How does a small protein hold on to a helical surface where exposed aromatic and aliphatic side chains lie beside positively charged arginines? It has to cover the greasy patch while offering the charges suitable partners. That is the problem posed by this site on a bacterial BON domain-containing protein, approached here with a helical minibinder of 92 residues.

Target sequence: MYTAALAAPVEARNSSVPADEDLENLQIRLEAVLGSYVREIRLLRRQDGLVLQGRARSFYAKQLAQTVLRRLCEAPVIANEIEVH

Starting binder: SEEEDRASLRLLLELFGPDAPDSEVIEDALGFFYAILQMVEEGHPEEAARILGRVVRLALALRAEGSHPSAAETLLRSAEDIRQVVRDYENQ

Predicted complex (target, then binder):
Amino acid sequence: MYTAALAAPVEARNSSVPADEDLENLQIRLEAVLGSYVREIRLLRRQDGLVLQGRARSFYAKQLAQTVLRRLCEAPVIANEIEVH
Amino acid sequence: SEEEDRASLRLLLELFGPDAPDSEVIEDALGFFYAILQMVEEGHPEEAARILGRVVRLALALRAEGSHPSAAETLLRSAEDIRQVVRDYENQ
Repeated sequence: MYTAALAAPVEARNSSVPADEDLENLQIRLEAVLGSYVREIRLLRRQDGLVLQGRARSFYAKQLAQTVLRRLCEAPVIANEIEVH
Repeated sequence: SEEEDRASLRLLLELFGPDAPDSEVIEDALGFFYAILQMVEEGHPEEAARILGRVVRLALALRAEGSHPSAAETLLRSAEDIRQVVRDYENQ
């Protein structure tokens, strides 16, 4: 049940993009701040930044979510895929 | 709702503290104008006008705090341009 990933030190090639554990914590923070504006918040890690996903009732809420994320995380937001219904 | 408007304004003012770079404040806040234009294109000019009001209030609060005067002025100038777009759409 051992993998080389568990045994090896992880060196972030792009230190501005969060590791998986930090990403999960950031997602929890976003849900706490934004839960009344955006549902089903997801953050996807990419090599050059973050993709933001979710469901919002307005374009205002979609932009608010991106603004909050940009202020909480130094990694660039390369796409905002929040769906507005 | 007015409560959501006040809550989101307070959140944004807290996020745009004095340590935030002016360029990031401007970039993030201008994103709201893109959202307003999207609302107009989707046929919601009355709602776009309400959101524009929120952005104007943000810009005025930033100016009053004095922490981001360039961002505030940029937003107020852009809001005037966007207000005309919204008004033109409403008169069609």

All structures and changes in binding described here are computed, and none is measured.

At the start, the binder's first helix lays leucines against target L64, T67 and V68. Its second helix runs from target R70 and R71 to the rings of target F59 and Y60. Each step makes one or more swaps in the binder and is compared with the working design, the best so far.

Q: What does D28L+F32L do to the starting design?

A: Predicted affinity decreases. In the second helix, binder D28 forms a salt bridge with target R70 and a backbone hydrogen bond to Q63, while binder F32 rests on target Y60, Q63 and L64. The variant cannot be placed reliably, so its contacts are unknown. Losing either the charge or the ring could be responsible.

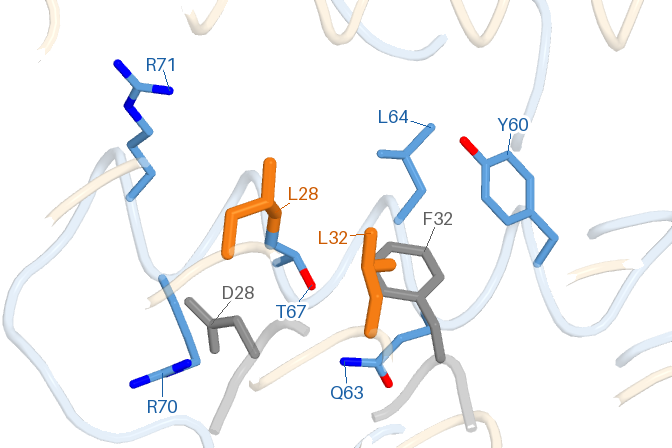
D28L+F32L beside target Y60, Q63, L64, T67, R70 and R71, with old side chains gray, new ones orange and target residues blue. Each close-up shows one of several predicted models, with close polar atoms joined by dashes; the description keeps to bonds found in a majority of the models.

Q: How does L12E+E27D fare?

A: It ranks worse, with no dependable binding geometry. Binder L12, in the first helix, covers target L64 and T67, where a carboxylate would probably be costly to bury. Binder E27, in the second, pairs with target R70, and aspartate keeps that charge but shortens its reach.

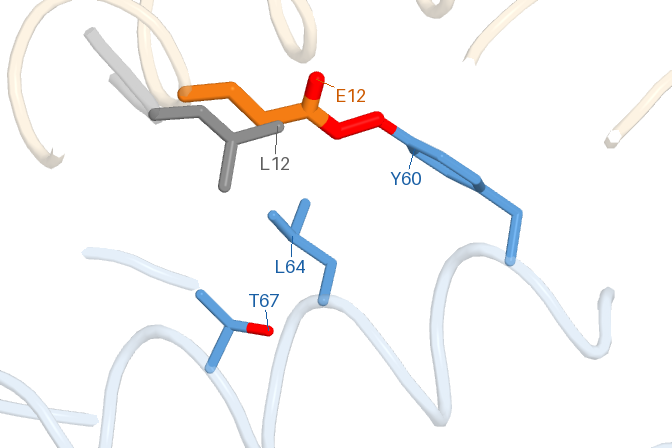
L12E beside target Y60, L64 and T67.

Q: What follows from M39I+E47L?

A: The pair lowers predicted affinity and leaves the binder's position uncertain. Binder M39, in the second helix, lies against target F59, whereas E47, in the third, only grazes target S58. A branched isoleucine may fit the ring less well than flexible methionine, but the swaps cannot be judged separately.

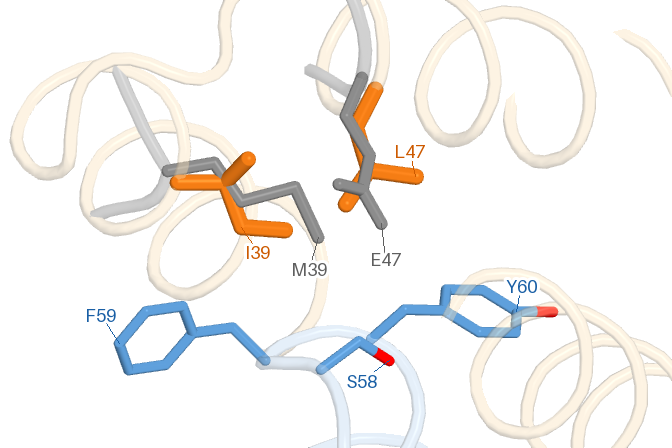
M39I+E47L overlaid on the earlier pose, with target S58, F59 and Y60.

Q: And H44E by itself?

A: The ranking hardly moves, so the swap is not kept. Neither residue at this loop position makes a lasting contact with the target. A few contacts elsewhere drop away, including binder M39 against target F59, at no apparent cost.

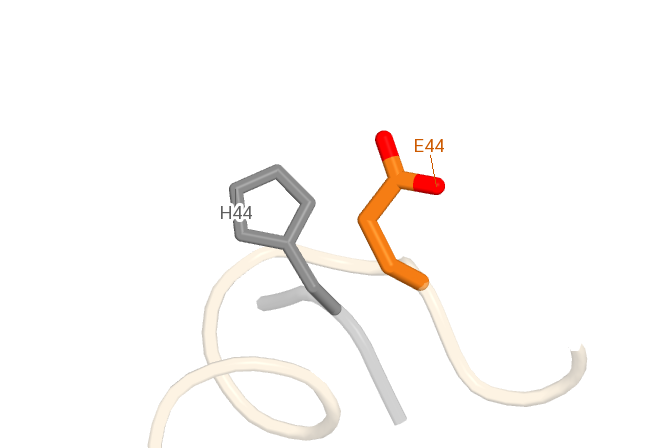
H44E, with no target residue near enough to draw.

Q: What happens with A20N+F32S?

A: This variant ranks worse, and its placement is unresolved. Binder A20 sits in a loop at the fringe of target R71. Serine at binder position 32 is small and polar, so it probably leaves target Y60 and L64 poorly covered, although the asparagine may contribute too.

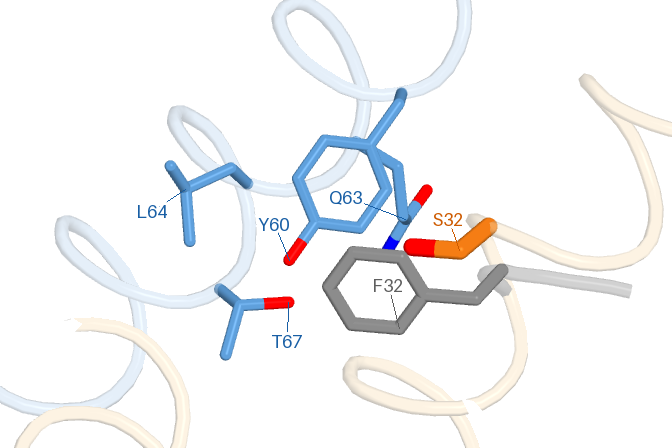
F32S overlaid on the earlier pose, with target Y60, Q63, L64 and T67.

Q: How does A20E+E47L compare?

A: Predicted affinity falls, and no reliable complex emerges. Binder A20 and E47 only brush target R71 and S58, respectively, so the contacts do not explain the loss. Adding an acid near an arginine is no guarantee of a gain.

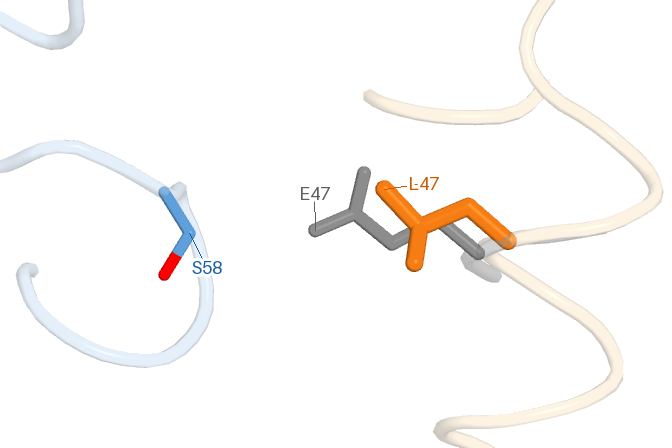
E47L overlaid on the earlier pose, with target S58.

Q: What does F32I do alone?

A: It ranks worse, and here the loss belongs to a single swap. The new contacts cannot be trusted, but isoleucine is still hydrophobic. This suggests that target Y60, Q63 and L64 suit the broad, flat shape of phenylalanine as well as its greasiness.

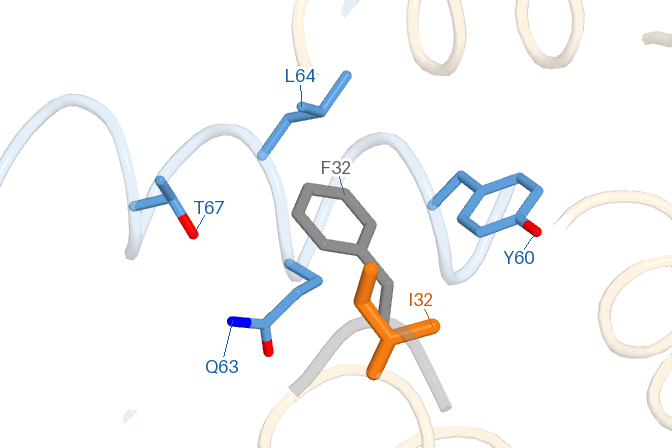
F32I beside target Y60, Q63, L64 and T67.

Q: Where does G31A+E42D land?

A: About level with the working design, which stays. Both swaps lie in the second helix. Alanine, like glycine, just skims target Q63, while the shorter aspartate gives up the contact that binder E42 has with target F59. That contact seems to be worth little.

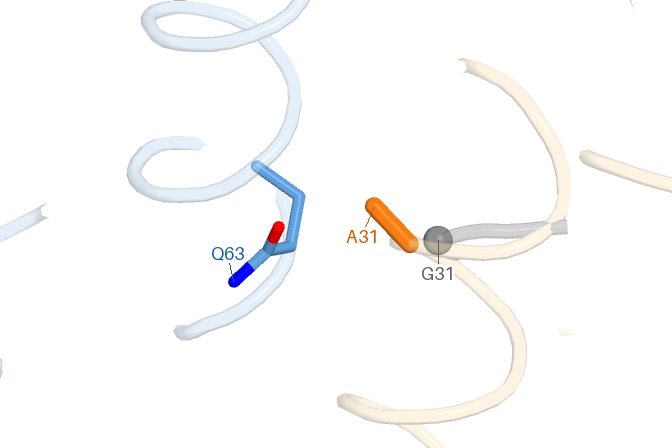
G31A near target Q63, with the old binder overlaid on the new pose.

Q: What comes of A35K+E47K?

A: A decrease in predicted affinity, with no clear docking position. Binder A35, in the second helix, sits against target F59, where a long, charged lysine may not fit. E47K reverses a charge near target S58, and both swaps make the binder more positive opposite a site bearing arginines.

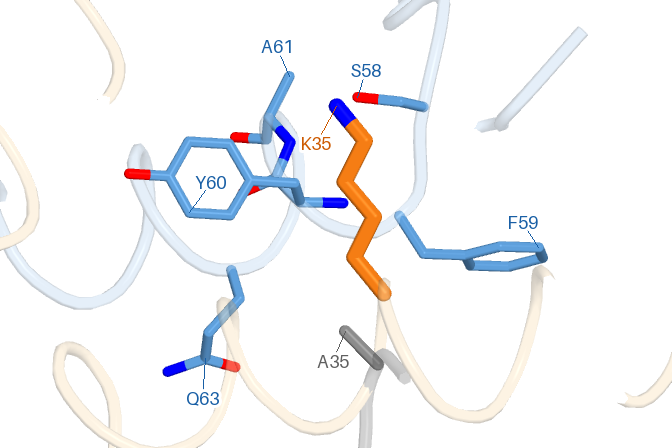
A35K overlaid on the earlier pose, with target S58, F59, Y60, A61 and Q63.

Q: What about L15D+Q38F?

A: The design ranks worse and cannot be positioned with confidence. Binder L15, in the first helix, leans on target V68 and R71, and Q38, in the second, on target F59. Aspartate probably sacrifices nonpolar packing, which even an arginine's stem can offer. The new phenylalanine might also crowd target F59.

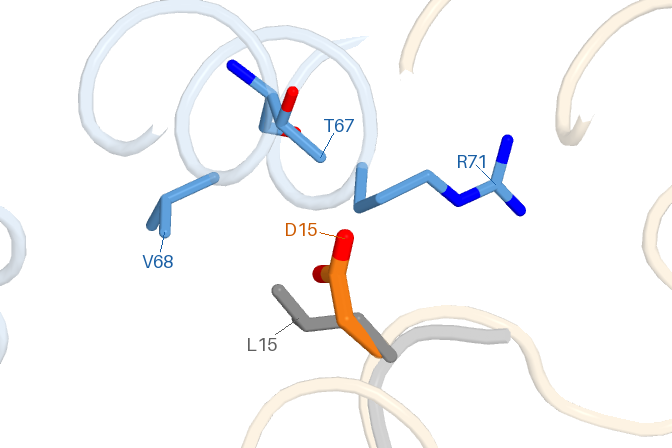
L15D overlaid on the earlier pose, with target T67, V68 and R71.

Q: How does the design respond to E42V?

A: Predicted affinity is essentially unchanged, and the swap is left behind. Binder E42 lies against target F59, which valine scarcely reaches. As with aspartate, giving up the glutamate's contact appears to cost little.

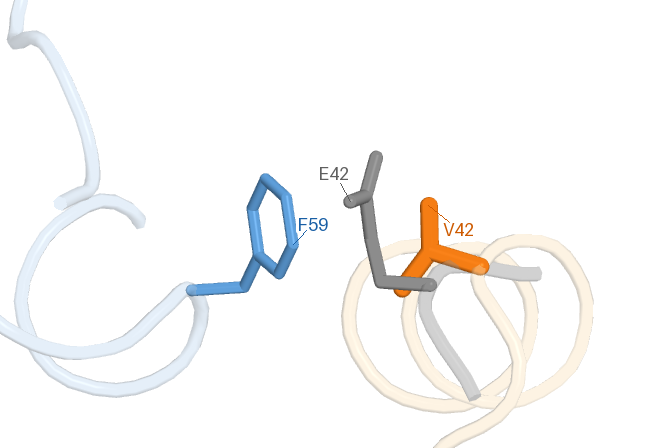
E42V beside target F59.

Q: What is the effect of S8F+E42Q?

A: The ranking stays about the same, so the starting binder remains the working design. Binder S8, in the first helix, touches target Y37 and hydrogen bonds to Y60. Phenylalanine loses that bond but meets target V33, Y37 and L64, perhaps an even trade. Binder Q42 retains the contact with target F59. Elsewhere, binder R54 gains a hydrogen bond to target Y60, while binder L12 and M39 lose packing.

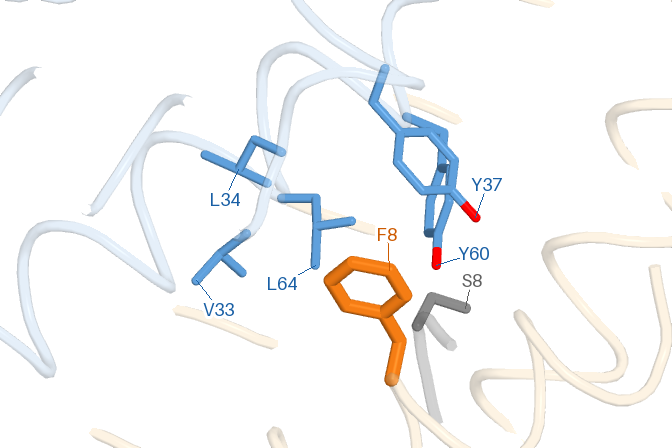
S8F beside target V33, L34, Y37, Y60 and L64.

Q: How does A20I+H44E fare?

A: Predicted affinity increases, and this becomes the working design. Of the two loop residues, binder I20 still only grazes target R71, and E44 has no stable target contact. Binder D28, however, gains a salt bridge to target R71. Since H44E alone makes no real difference, isoleucine seems to matter, alone or together with it, perhaps by helping to position that arginine.

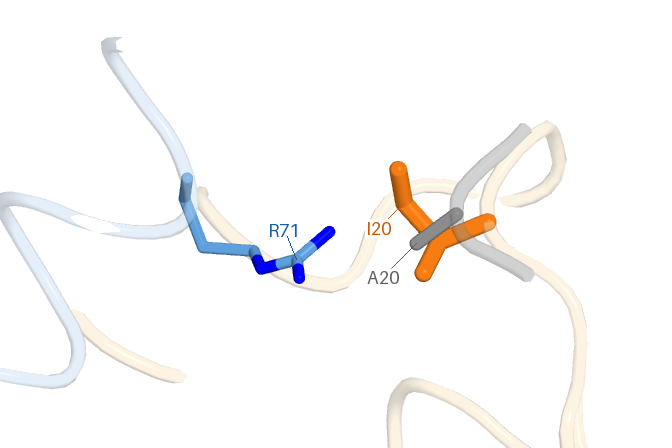
A20I beside target R71.

Q: What does F32L do in this background?

A: It ranks far worse, with no trustworthy pose. In the working design, binder F32 nestles among target Y60, Q63, L64 and T67. Leucine, now tested without D28L, presumably cannot cover the same surface as the ring.

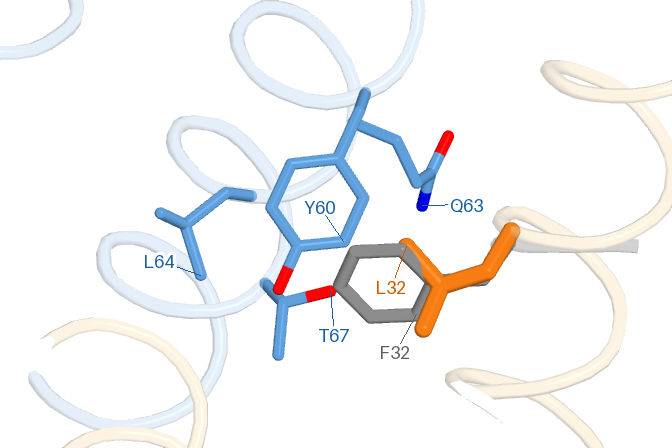
F32L beside target Y60, Q63, L64 and T67.

Q: And F32D?

A: Predicted affinity drops sharply, and the binding geometry is again uncertain. Aspartate removes the ring and would bring a charge against target Y60 and L64. Leucine, isoleucine, serine and aspartate differ widely, but all lack an aromatic face, which is the likeliest common explanation.

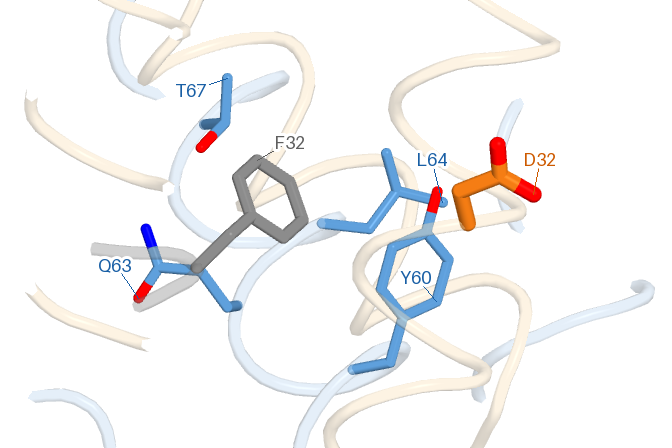
F32D overlaid on the earlier pose, with target Y60, Q63, L64 and T67.

Q: What happens with S8H?

A: The design ranks far better, and the swap is carried forward. Binder S8 here has a backbone hydrogen bond to target Y37 and a hydrogen bond to Y60. Histidine bonds to and rests against both tyrosines, and also reaches target L64. It may succeed by combining a ring with the polar atoms that phenylalanine lacks.

The effects spread. Binder L15 gains a backbone hydrogen bond to target R71, I20 settles against that arginine, and M39 meets target S58. Meanwhile, binder E4, L11 and L12 lose some first-helix contacts.

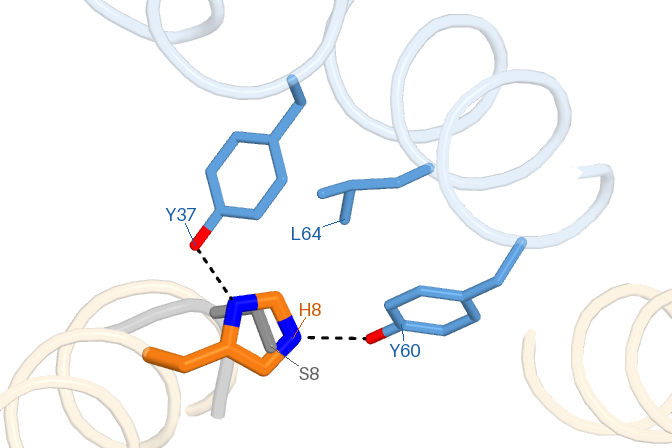
S8H beside target Y37, Y60 and L64.

Q: Where does H8S+E42H land?

A: Predicted affinity rises, making this the working design. The restored binder S8 keeps only a hydrogen bond to target Y60, and H42 lies against target F59, as glutamate did. Binder F16 gains packing against target T67 and R71, M39 shifts from target S58 to Y60, and F32 loses touch with target T67.

This design differs from the earlier A20I+H44E design only by E42H and outranks it, which supports a benefit from H42. Its ring may suit target F59 better than glutamate, aspartate, valine or glutamine does. Nothing shows that returning to serine helps in itself.

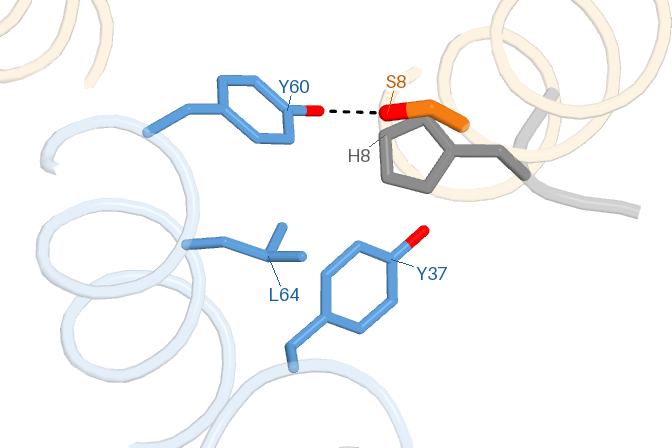
H8S beside target Y37, Y60 and L64.

Q: What follows from H42E+P69R?

A: It ranks far worse, so the working design stands. Binder E42 still meets target F59, and position 69, in the fourth helix, has no persistent target contact before or after. Binder L15 loses its backbone bond to target R71 and I20 its packing there, although binder S8 and L12 regain contacts. Removing the histidine ring is a plausible cause, but replacing the proline could also affect the binder's fold.

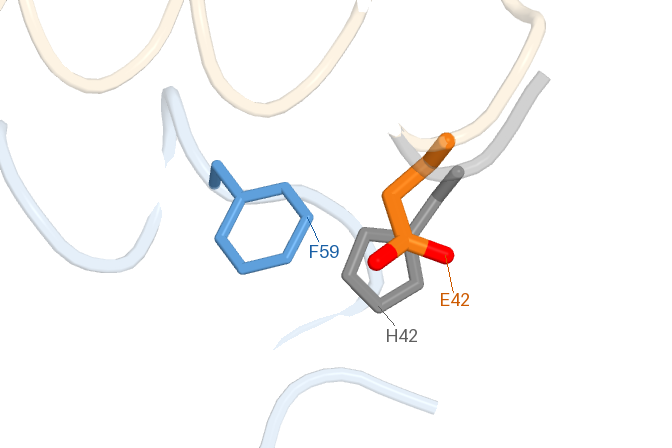
H42E beside target F59.

The best design overall carries A20I+E42H+H44E and ranks far better than the start, with a confidently predicted interface.

Final binder: SEEEDRASLRLLLELFGPDIPDSEVIEDALGFFYAILQMVEHGEPEEAARILGRVVRLALALRAEGSHPSAAETLLRSAEDIRQVVRDYENQ

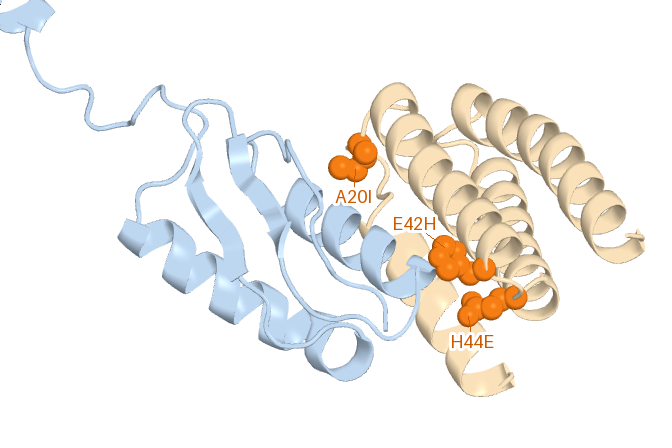
The whole final complex, with the target pale blue, the binder pale orange and side chains that differ from the start as orange spheres.

For this target, the predictions most clearly favor phenylalanine at binder position 32, against target Y60, Q63 and L64. Around target F59, they favor histidine at binder position 42, alongside a small A35, Q38 and a flexible M39. Leucines at binder positions 11 and 15 cover target L64 and V68. Acidic binder E24, E27 and D28 pair with target R70 and R71, while hydrophobic F16 and I20 in the binder's loop flank the latter arginine. Most of these supporting roles rest on modelled contacts or paired swaps.

At binder position 8, the best-ranked designs offer a hydrogen bond to target Y60 through serine or histidine. Histidine ranks far better in the direct comparison, but is untested together with H42. The predictions argue against replacing binder F32 with aliphatic or small polar residues. More tentatively, they disfavor charges at binder positions 12, 15 and 35, and the loss of the acid at 28.